Antibody variants against a Flavobacteriales nucleotide pyrophosphohydrolase

The starting design is an antibody Fv that sits across helices and adjoining loops of its target, a nucleotide pyrophosphohydrolase from Flavobacteriales. All structures and binding effects described here are computed, and none is measured.

Starting design: VH: QVQLQQWGAGLLKPSETLSLTCAVYGGSFRGYAFSWIRQPPGKGLEWIGEIFPFGVTFYNPSLKSRVTMSVDTSKNQFSLKVSSVTAADTAVYFCARVQAHGAAKDVWGKGTTVTVSS VL: QSVLTQPPSASGTPGQRVSISCSGSSSNIGRANVWWYQQLPGTAPKLLIFNNNRRPSGVPDRFSGSKSGTSASLAISGLRSEDEADYYCAAQEYDGPYNVFGTGTKVTVL

Target: MDKKKILQLILEERQKQDEKWGEQNHNIYKWLAILGEEVGEVNKAVLEDNYKDVIDELVQIGAVTVAMIESLERNRK

This is the structural model for those sequences.
């Protein structure tokens, strides 16, 4: 799987998040807590030897990072 | 269907420690945050705090010196302690499950009435 | 310190539209999302609206939310007697890691 395909998975997940949650606006502390939960899910998937779940949770981290940047940029003004 | 069941002592004396526990049944514990909210008699809702099992805990700044929250992922449970209670801590205490991304309290417990005697 | 202010009461007759305001500041509603909770007499609150205007499954579409600037609004169209309840807005405080509830609005169906 190349960079383009990986970035496409992250973009698709971001689109699903917008459909499910709408516009996400959180403070930096809440964003970091959300990101920490996704890292915890990766660690759990690794310990459970579940490769597909590891990839899915890494895509979640990427999507949360994109959403976090979008949210911080909206609230810069 | 997801349910939250809560329990703990309902009658306390001043200076005692309030201790409440909440358990998640029939639904996911993983991937959620958890919160405690209280409602004094005849008054509105007051957010106490929110705990992320893999992350951090956030507290209402007016209460944070007296409040501790914890989670036991092996039992699908989370808990609240409020130290040094006074009559001002008399309230119905609710637990809630929180969707992290939506930040929504999507399932609530039925409440525990806590009375602090004078 | 930020406070989310709601009118203490609102009323309407069956079939009417009732709106509830929620006034905040740039440190909460102006930067963060708004939630709405319904509390029927003697019960726990129930999620009605999340992320400003989204309804969870099972919430009728006669409940709608909106946000503009530092204020939010909940609208109840087609008012029914079962809508008689207390309604609370909520938001994240943006300058600190905590949430606030609104002062609450009692809706009476006349």
């Amino acid at each position: 799987m190349d960079k383009k395909k990986i970035l496409q998975l992250i973009l698709e997940e971001r689109q699903k998040q917008d459909e499910k949650w709408g516009e996400q606006n959180h403070n930096i502390y809440k964003w970091l807590a959300i990101l920490g939960e996704e890292v915890g899910e990766v660690n759990k998937a690794v310990l459970e030897d579940n490769y597909k779940d590891v990839i899915d949770e890494l895509v979640q981290i990427g999507a949360v990072t994109v959403a976090m940047i979008e949210s911080l940029e909206r609230n810069r003004k | 269907q997801v349910q939250l069941q809560q329990w703990g002592a309902g009658l306390l004396k001043p200076s005692e420690t309030l201790s409440l526990t909440c358990a998640v049944y029939g639904g996911s514990f993983r991937g959620y945050a958890f919160s405690w909210i209280r409602q004094p008699p005849g008054k509105g809702l007051e957010w106490i705090g929110e705990i992320f099992p893999f992350g951090v805990t956030f507290y209402n700044p007016s209460l944070k010196s007296r409040v501790t929250m914890s989670v036991d992922t092996s039992k699908n449970q989370f808990s609240l302690k409020v130290s040094s209670v006074t009559a001002a801590d008399t309230a119905v205490y609710f637990c809630a499950r929180v969707q992290a991304h939506g930040a929504a309290k999507d399932v609530w417990g039925k409440g525990t009435t806590v009375t602090v005697s004078s | 310190q930020s406070v989310l202010t709601q009118p203490p009461s609102a009323s309407g007759t069956p079939g009417q539209r009732v709106s509830i305001s929620c006034s905040g500041s740039s440190s909460n509603i102006g930067r963060a999302n708004v939630w709405w909770y319904q509390q029927l007499p003697g019960t726990a609150p129930k999620l009605l609206i999340f992320n400003n205007n989204r309804r969870p499954s099972g919430v009728p579409d006669r409940f709608s939310g909106s946000k503009s600037g530092t204020s939010a609004s909940l609208a109840i169209s087609g008012l029914r007697s079962e809508d008689e309840a207390d309604y609370y807005c909520a938001a994240q405080e943006y300058d600190g890691p905590y949430n606030v509830f609104g002062t609450g609005t009692k809706v009476t169906v006349l």

Numbering runs sequentially along each chain. The heavy chain's CDR-H2 loop lies against the target helix from Tyr29 to Gly40, with heavy Arg30 beside target Glu41 and Lys44. CDR-H3 and the light chain meet the target stretch from Glu19 to Asn27, and the light chain also reaches target Asn75. Each round makes one or more swaps in the incumbent, the best design so far, and is judged against it.

1. What comes of lysine in place of heavy Arg30, with glycine in place of heavy His101? The pair is favored by the calculation and becomes the incumbent. The lysine forms a salt bridge with target Glu57 instead of Glu41 and avoids the arginine's closeness to target Lys44, which may ease repulsion. Glycine gives up contacts with target Trp21 and Gln24 but keeps the backbone hydrogen bond to His26. Neither swap can be credited alone.

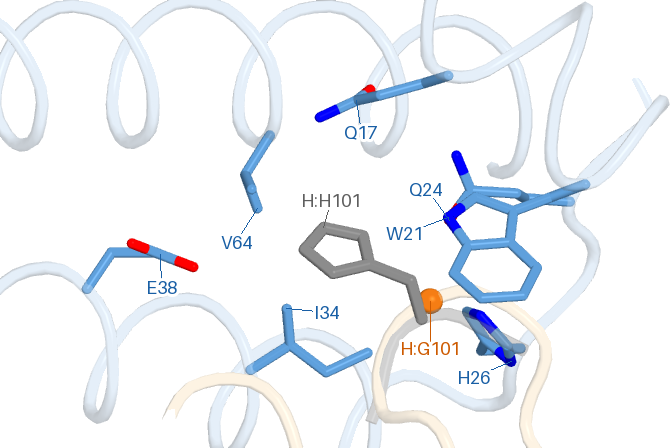
Glycine in place of heavy His101, with the old side chain gray, the new residue orange and target residues, including Trp21, Gln24 and His26, blue. Here and below, any dashes link polar atoms that lie close in one sampled model; the discussion ignores those that don't recur across predictions.

2. How does glutamine fare in place of light Arg54? The calculation rates it about the same, so the incumbent stays. Arginine hydrogen-bonds to the backbone of target Glu19 and rests against Trp21 and Gly22, whereas glutamine only grazes Gly22. Light Phe50 also leaves target Trp21. These contacts apparently contribute little overall.

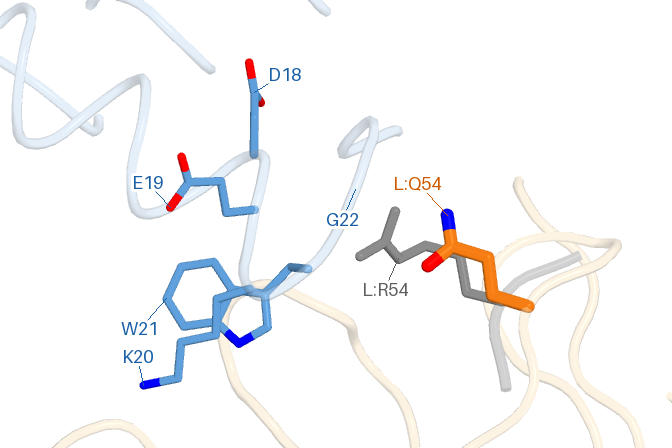
Glutamine in place of light Arg54, beside target Glu19, Trp21 and Gly22.

3. What about glutamine in place of heavy Phe52, tryptophan in place of heavy Gly101 and tyrosine in place of light Arg31? The set is disfavored by the calculation and dropped. Tryptophan reaches target residues including Trp21, Ile34 and Val64, and tyrosine adds hydrogen bonds to target Asn25, His26 and Ser71. Glutamine, however, keeps only target Ala33, losing Lys30 and Glu37, and heavy Phe54 loses its backbone bond to that glutamate. Losses along the helix may outweigh the gains.

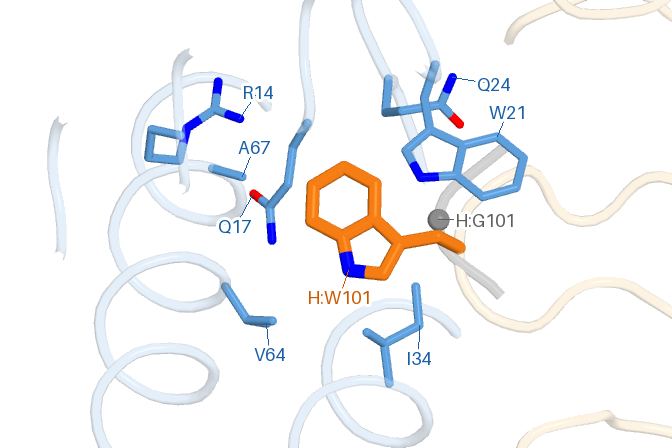
Tryptophan in place of heavy Gly101, among target Gln17, Trp21, Ile34 and Val64.

4. What does arginine do in place of heavy Phe54? It is favored by the calculation and carried forward. Like phenylalanine, it lies against target Glu37 and Gly40 and bonds to Glu37 through its own backbone. It adds salt bridges to target Glu37 and Glu41 and a hydrogen bond to the Gly40 backbone. Its charged guanidinium group plausibly suits this acidic patch better than a nonpolar ring.

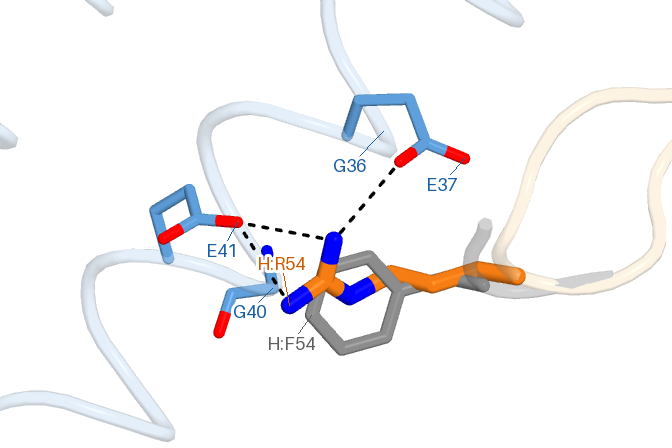
Arginine in place of heavy Phe54, beside target Glu37, Gly40 and Glu41.

5. How does threonine compare in place of heavy Gly102? The calculation has no clear preference, and glycine stays. Threonine settles against target Trp21, which glycine only brushes, and heavy Phe52 and Phe58 gain contacts on the helix. Meanwhile heavy Gln99 loses its contact with target Trp21, so the changes may cancel.

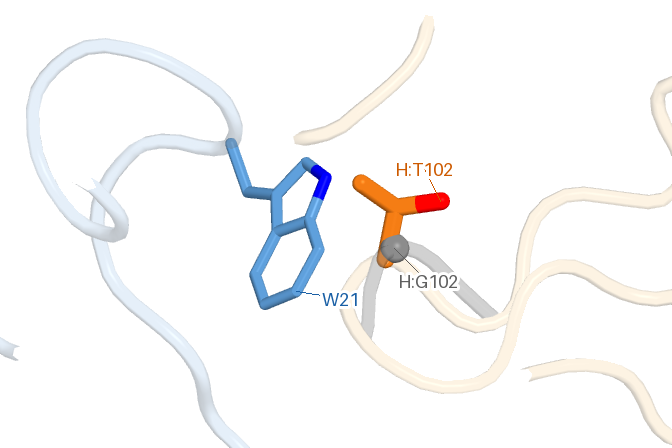
Threonine in place of heavy Gly102, next to target Trp21.

6. What follows from glycine in place of heavy Lys30 and leucine in place of heavy Phe58? The pair is strongly disfavored by the calculation, and the incumbent stands. Glycine forfeits the salt bridges that lysine makes in this comparison with target Glu41 and Glu57. Leucine merely skims target Tyr29, where phenylalanine covers both Tyr29 and Ala33. Lost charge pairing, lost packing or both could be responsible.

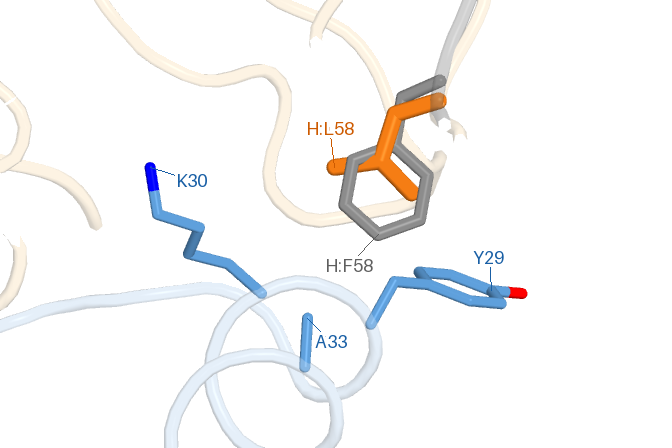
Leucine in place of heavy Phe58, near target Tyr29, Lys30 and Ala33.

7. What is the effect of phenylalanine in place of light Pro97? It is disfavored by the calculation, so proline remains. Both residues rest on target Tyr29, but with phenylalanine, light Gln92 loses hydrogen bonds to target His26 and Asn27, despite gains elsewhere. Proline's rigid ring may hold CDR-L3 in a shape that suits this surface.

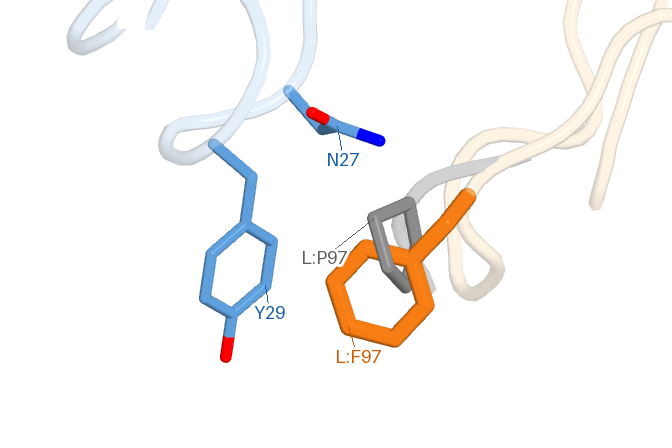
Phenylalanine in place of light Pro97, beside target Asn27 and Tyr29.

8. How does the design fare with lysine in place of heavy Arg54, serine in place of light Phe50 and valine in place of light Glu93? The calculation disfavors it, and no swap is kept. Lysine stays against target Glu37 and Gly40 but, although positive, lacks arginine's salt bridges. Serine loses phenylalanine's contact with target Trp21, while valine preserves the backbone bond to target Asn27. The missing bridges are a plausible cause, though this round does not isolate them.

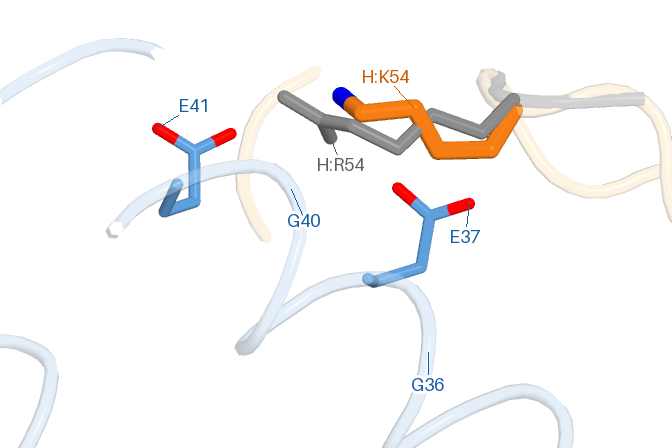
Lysine in place of heavy Arg54, with target Glu37, Gly40 and Glu41.

9. What happens with valine in place of heavy Phe52, histidine in place of light Asn33 and isoleucine in place of light Pro97? Strongly disfavored by the calculation, the combination is set aside. The smaller valine loses target Lys30 and Ala33, and heavy Arg54 loses its bridge to target Glu37. Histidine touches target Asn25 without asparagine's hydrogen bond to it, and isoleucine still meets target Tyr29. As in round 3, removing the heavy Phe52 ring may unsettle the fit on the helix, but any of the swaps could contribute.

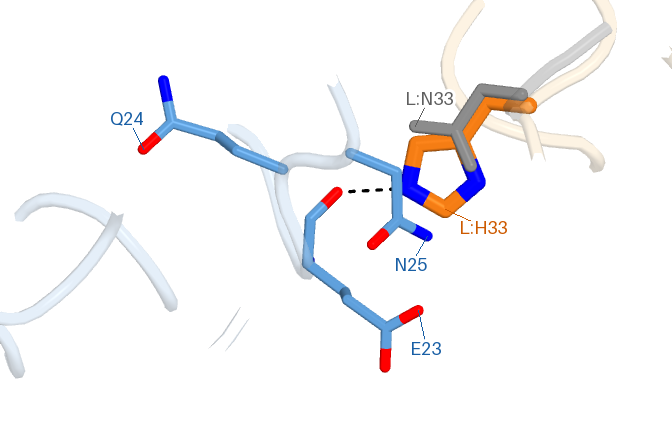
Histidine in place of light Asn33, alongside target Glu23, Gln24 and Asn25.

10. What of glycine in place of heavy Arg54, tyrosine in place of heavy Gly102 and phenylalanine in place of heavy Ala103? The calculation disfavors them by a wide margin, leaving the incumbent unchanged. The variant cannot be placed reliably on the target, so its contacts offer no explanation. Glycine necessarily removes arginine's charge, and the new rings might crowd places where small residues lightly touch target Trp21, His26 and Lys30.

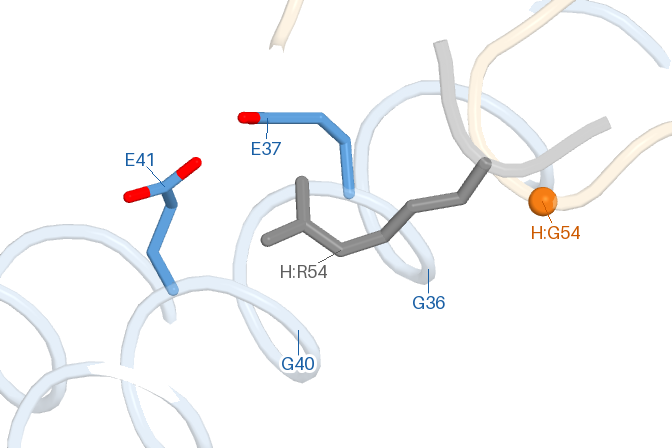
Glycine in place of heavy Arg54, shown with target Gly36, Glu37, Gly40 and Glu41.

11. How does leucine do in place of light Gln92? This swap is disfavored by the calculation and is not retained. Leucine still leans on target His26, but its hydrocarbon side chain cannot reproduce glutamine's hydrogen bonds to target His26 and Asn27. Since the residues are similar in size, polarity is probably what matters.

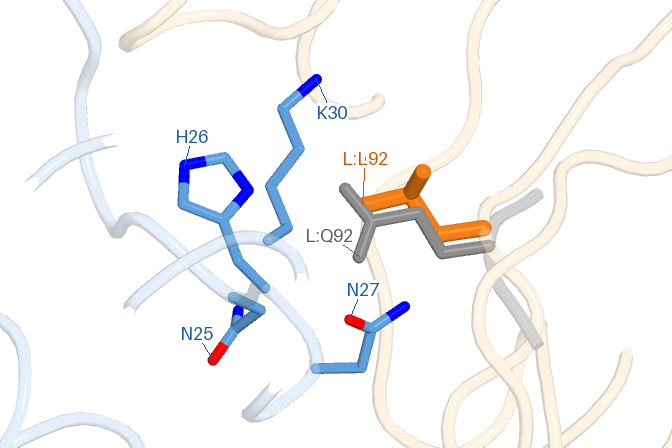
Leucine in place of light Gln92, near target His26 and Asn27.

12. What results from methionine in place of light Ala32? The variant is favored by the calculation and takes over as incumbent. Alanine scarcely reaches target Asn25, whereas methionine lies along both Asn25 and His26. Light Arg31 and Tyr94 gain hydrogen bonds to the backbone of target Asn75, although the tyrosine leaves target His26 and Asn27. The long, flexible side chain seems to fill available space against this loop.

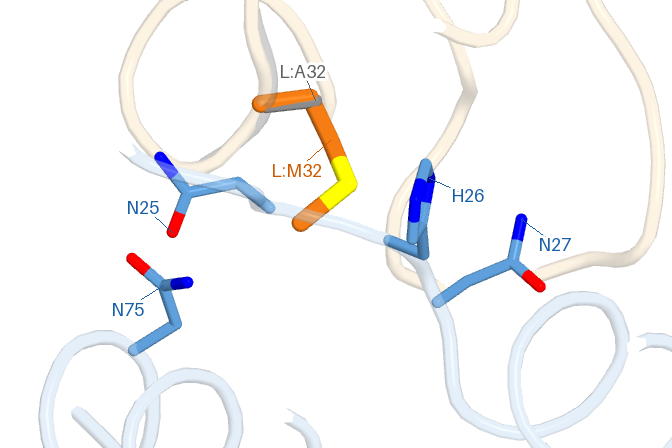
Methionine in place of light Ala32, among target Asn25, His26, Asn27 and Asn75.

13. How do tryptophan in place of light Met32 and threonine in place of light Asn51 fare together? They are disfavored by the calculation, and the incumbent holds. Tryptophan extends to target Asn27 and Asn75, while light Arg31 loses its hold on that last residue. Threonine keeps the bond to the target Trp21 backbone and adds packing against Trp21 and Gly22. The bulky indole may displace a useful neighbor, though threonine's share is unknown.

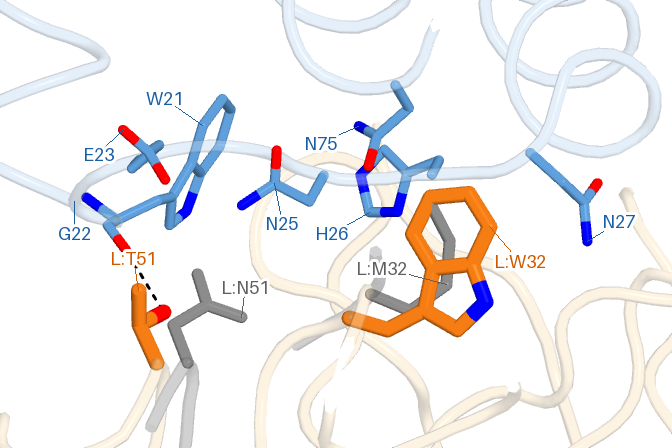
Tryptophan in place of light Met32 and threonine in place of light Asn51, with target Trp21, Gly22, Asn25, His26 and Asn75.

14. What does tyrosine do in place of light Pro97? It is heavily disfavored by the calculation, and proline is kept. Tyrosine leaves target Tyr29 for Asn27 and Lys30, hydrogen-bonding to the latter. Heavy Val56 loses target Ala33, and light Arg31 loses target Asn75. Losses on both chains suggest that the swap disturbs how the whole antibody sits.

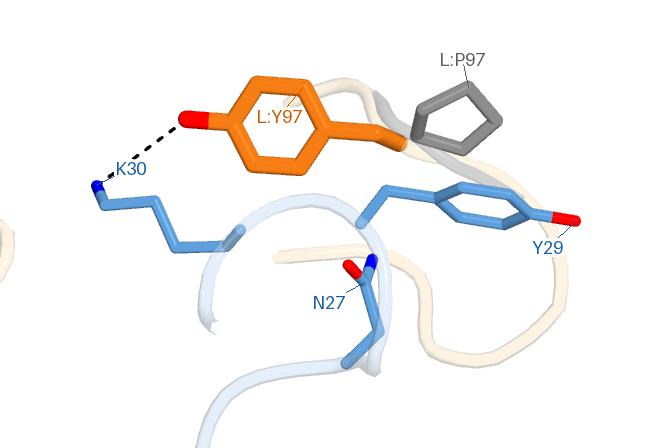
Tyrosine in place of light Pro97, near target Asn27, Tyr29 and Lys30.

15. How does phenylalanine compare in place of light Met32? The calculation strongly disfavors it, so methionine stays. The ring keeps target Asn25 and His26 and adds Asn27. However, light Arg31 and Tyr94 lose hydrogen bonds to target Asn75, as does light Gln92 to target Asn27. A rigid ring may disrupt polar neighbors that methionine can bend around.

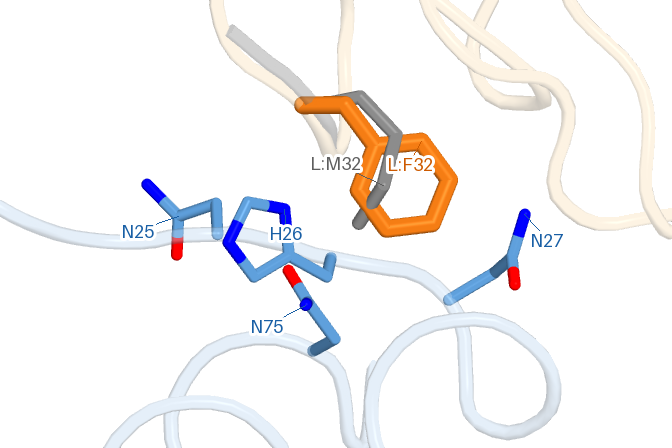
Phenylalanine in place of light Met32, beside target Asn25, His26, Asn27 and Asn75.

16. What comes of histidine in place of heavy Gly101, threonine in place of heavy Gly102 and aspartate in place of light Asn99? Favored by the calculation, this set becomes the incumbent. Histidine keeps the backbone bond to target His26 and adds packing against Gln17, Trp21 and Gln24. Threonine also meets target Trp21, while light Phe50 leaves it. Neither residue at light position 99 makes a lasting target contact. Fuller packing around target Trp21 may explain the gain, but threonine alone is neutral in round 5, and the other swaps are not isolated.

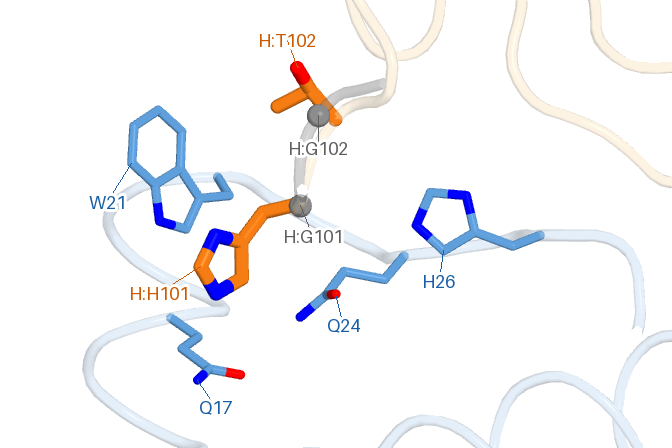
Histidine in place of heavy Gly101 and threonine in place of heavy Gly102, with target Gln17, Trp21, Gln24 and His26.

17. What happens with histidine in place of heavy Arg54 and phenylalanine in place of light Met32? The pair is strongly disfavored by the calculation and discarded. Histidine hydrogen-bonds to the backbone of target Ala33 and Glu37 but lacks the salt bridges, and heavy Phe52 and Val56 lose contacts on the helix. Phenylalanine again reaches target Asn27 as light Arg31 loses its backbone bond to target Asn75. Since that swap alone is very costly in round 15, histidine's share is uncertain.

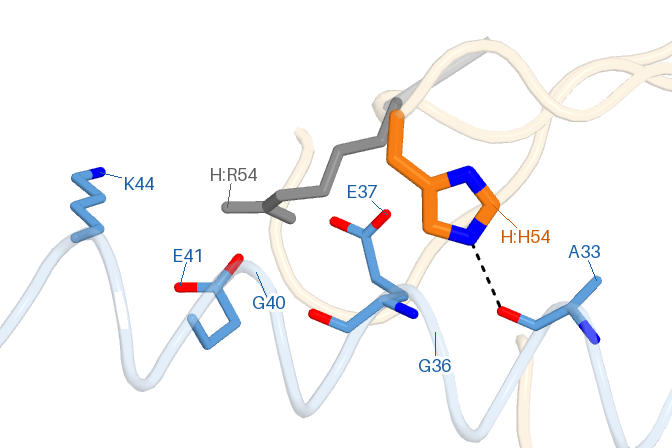
Histidine in place of heavy Arg54, near target Ala33, Gly36, Glu37 and Glu41.

The best design overall is the incumbent from round 16: VH: QVQLQQWGAGLLKPSETLSLTCAVYGGSFKGYAFSWIRQPPGKGLEWIGEIFPRGVTFYNPSLKSRVTMSVDTSKNQFSLKVSSVTAADTAVYFCARVQAHTAAKDVWGKGTTVTVSS VL: QSVLTQPPSASGTPGQRVSISCSGSSSNIGRMNVWWYQQLPGTAPKLLIFNNNRRPSGVPDRFSGSKSGTSASLAISGLRSEDEADYYCAAQEYDGPYDVFGTGTKVTVL

It is strongly favored by the calculation over the start, and its interface is predicted with confidence. It differs from the start by heavy Lys30, Arg54 and Thr102 and light Met32 and Asp99, with heavy position 101 back at histidine.

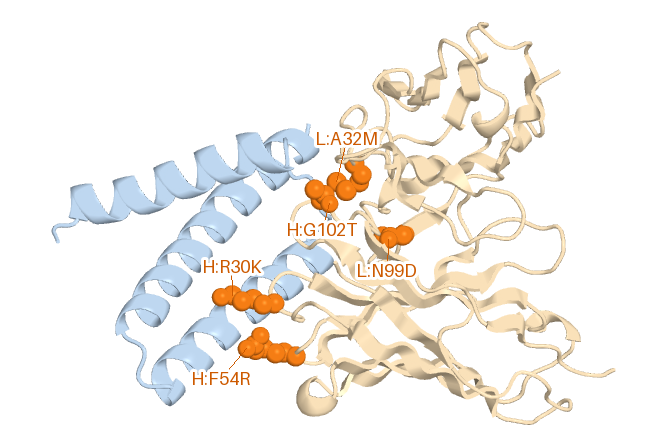
The whole final complex, with the target pale blue, the binder pale orange and the side chains that differ from the start as orange spheres.

Along the target's helical face, the predictions favor positive charge beside aromatic packing. Arginine at heavy position 54, paired with target Glu37 and Glu41, has the clearest support, and combinations carrying lysine, histidine or glycine there all fall behind. Heavy Lys30 reaches target Glu57, while heavy Phe52 and Phe58 cover the surface around target Ala33, though the evidence for these comes only from combined swaps.

Around target Asn25 to Tyr29, the predictions favor flexible methionine at light position 32, hydrogen-bonding glutamine at light 92 and proline at light 97. Heavy His101 and Thr102 against target Trp21 are favored as part of a set with light Asp99, while light position 54 accepts glutamine with little change.

The predictions argue against aromatic rings at light positions 32 and 97, a nonpolar side chain at light 92, and trimming the charged and aromatic residues that face the helix. On this target, added contact often fails to improve predicted binding when neighboring hydrogen bonds or salt bridges are lost with it.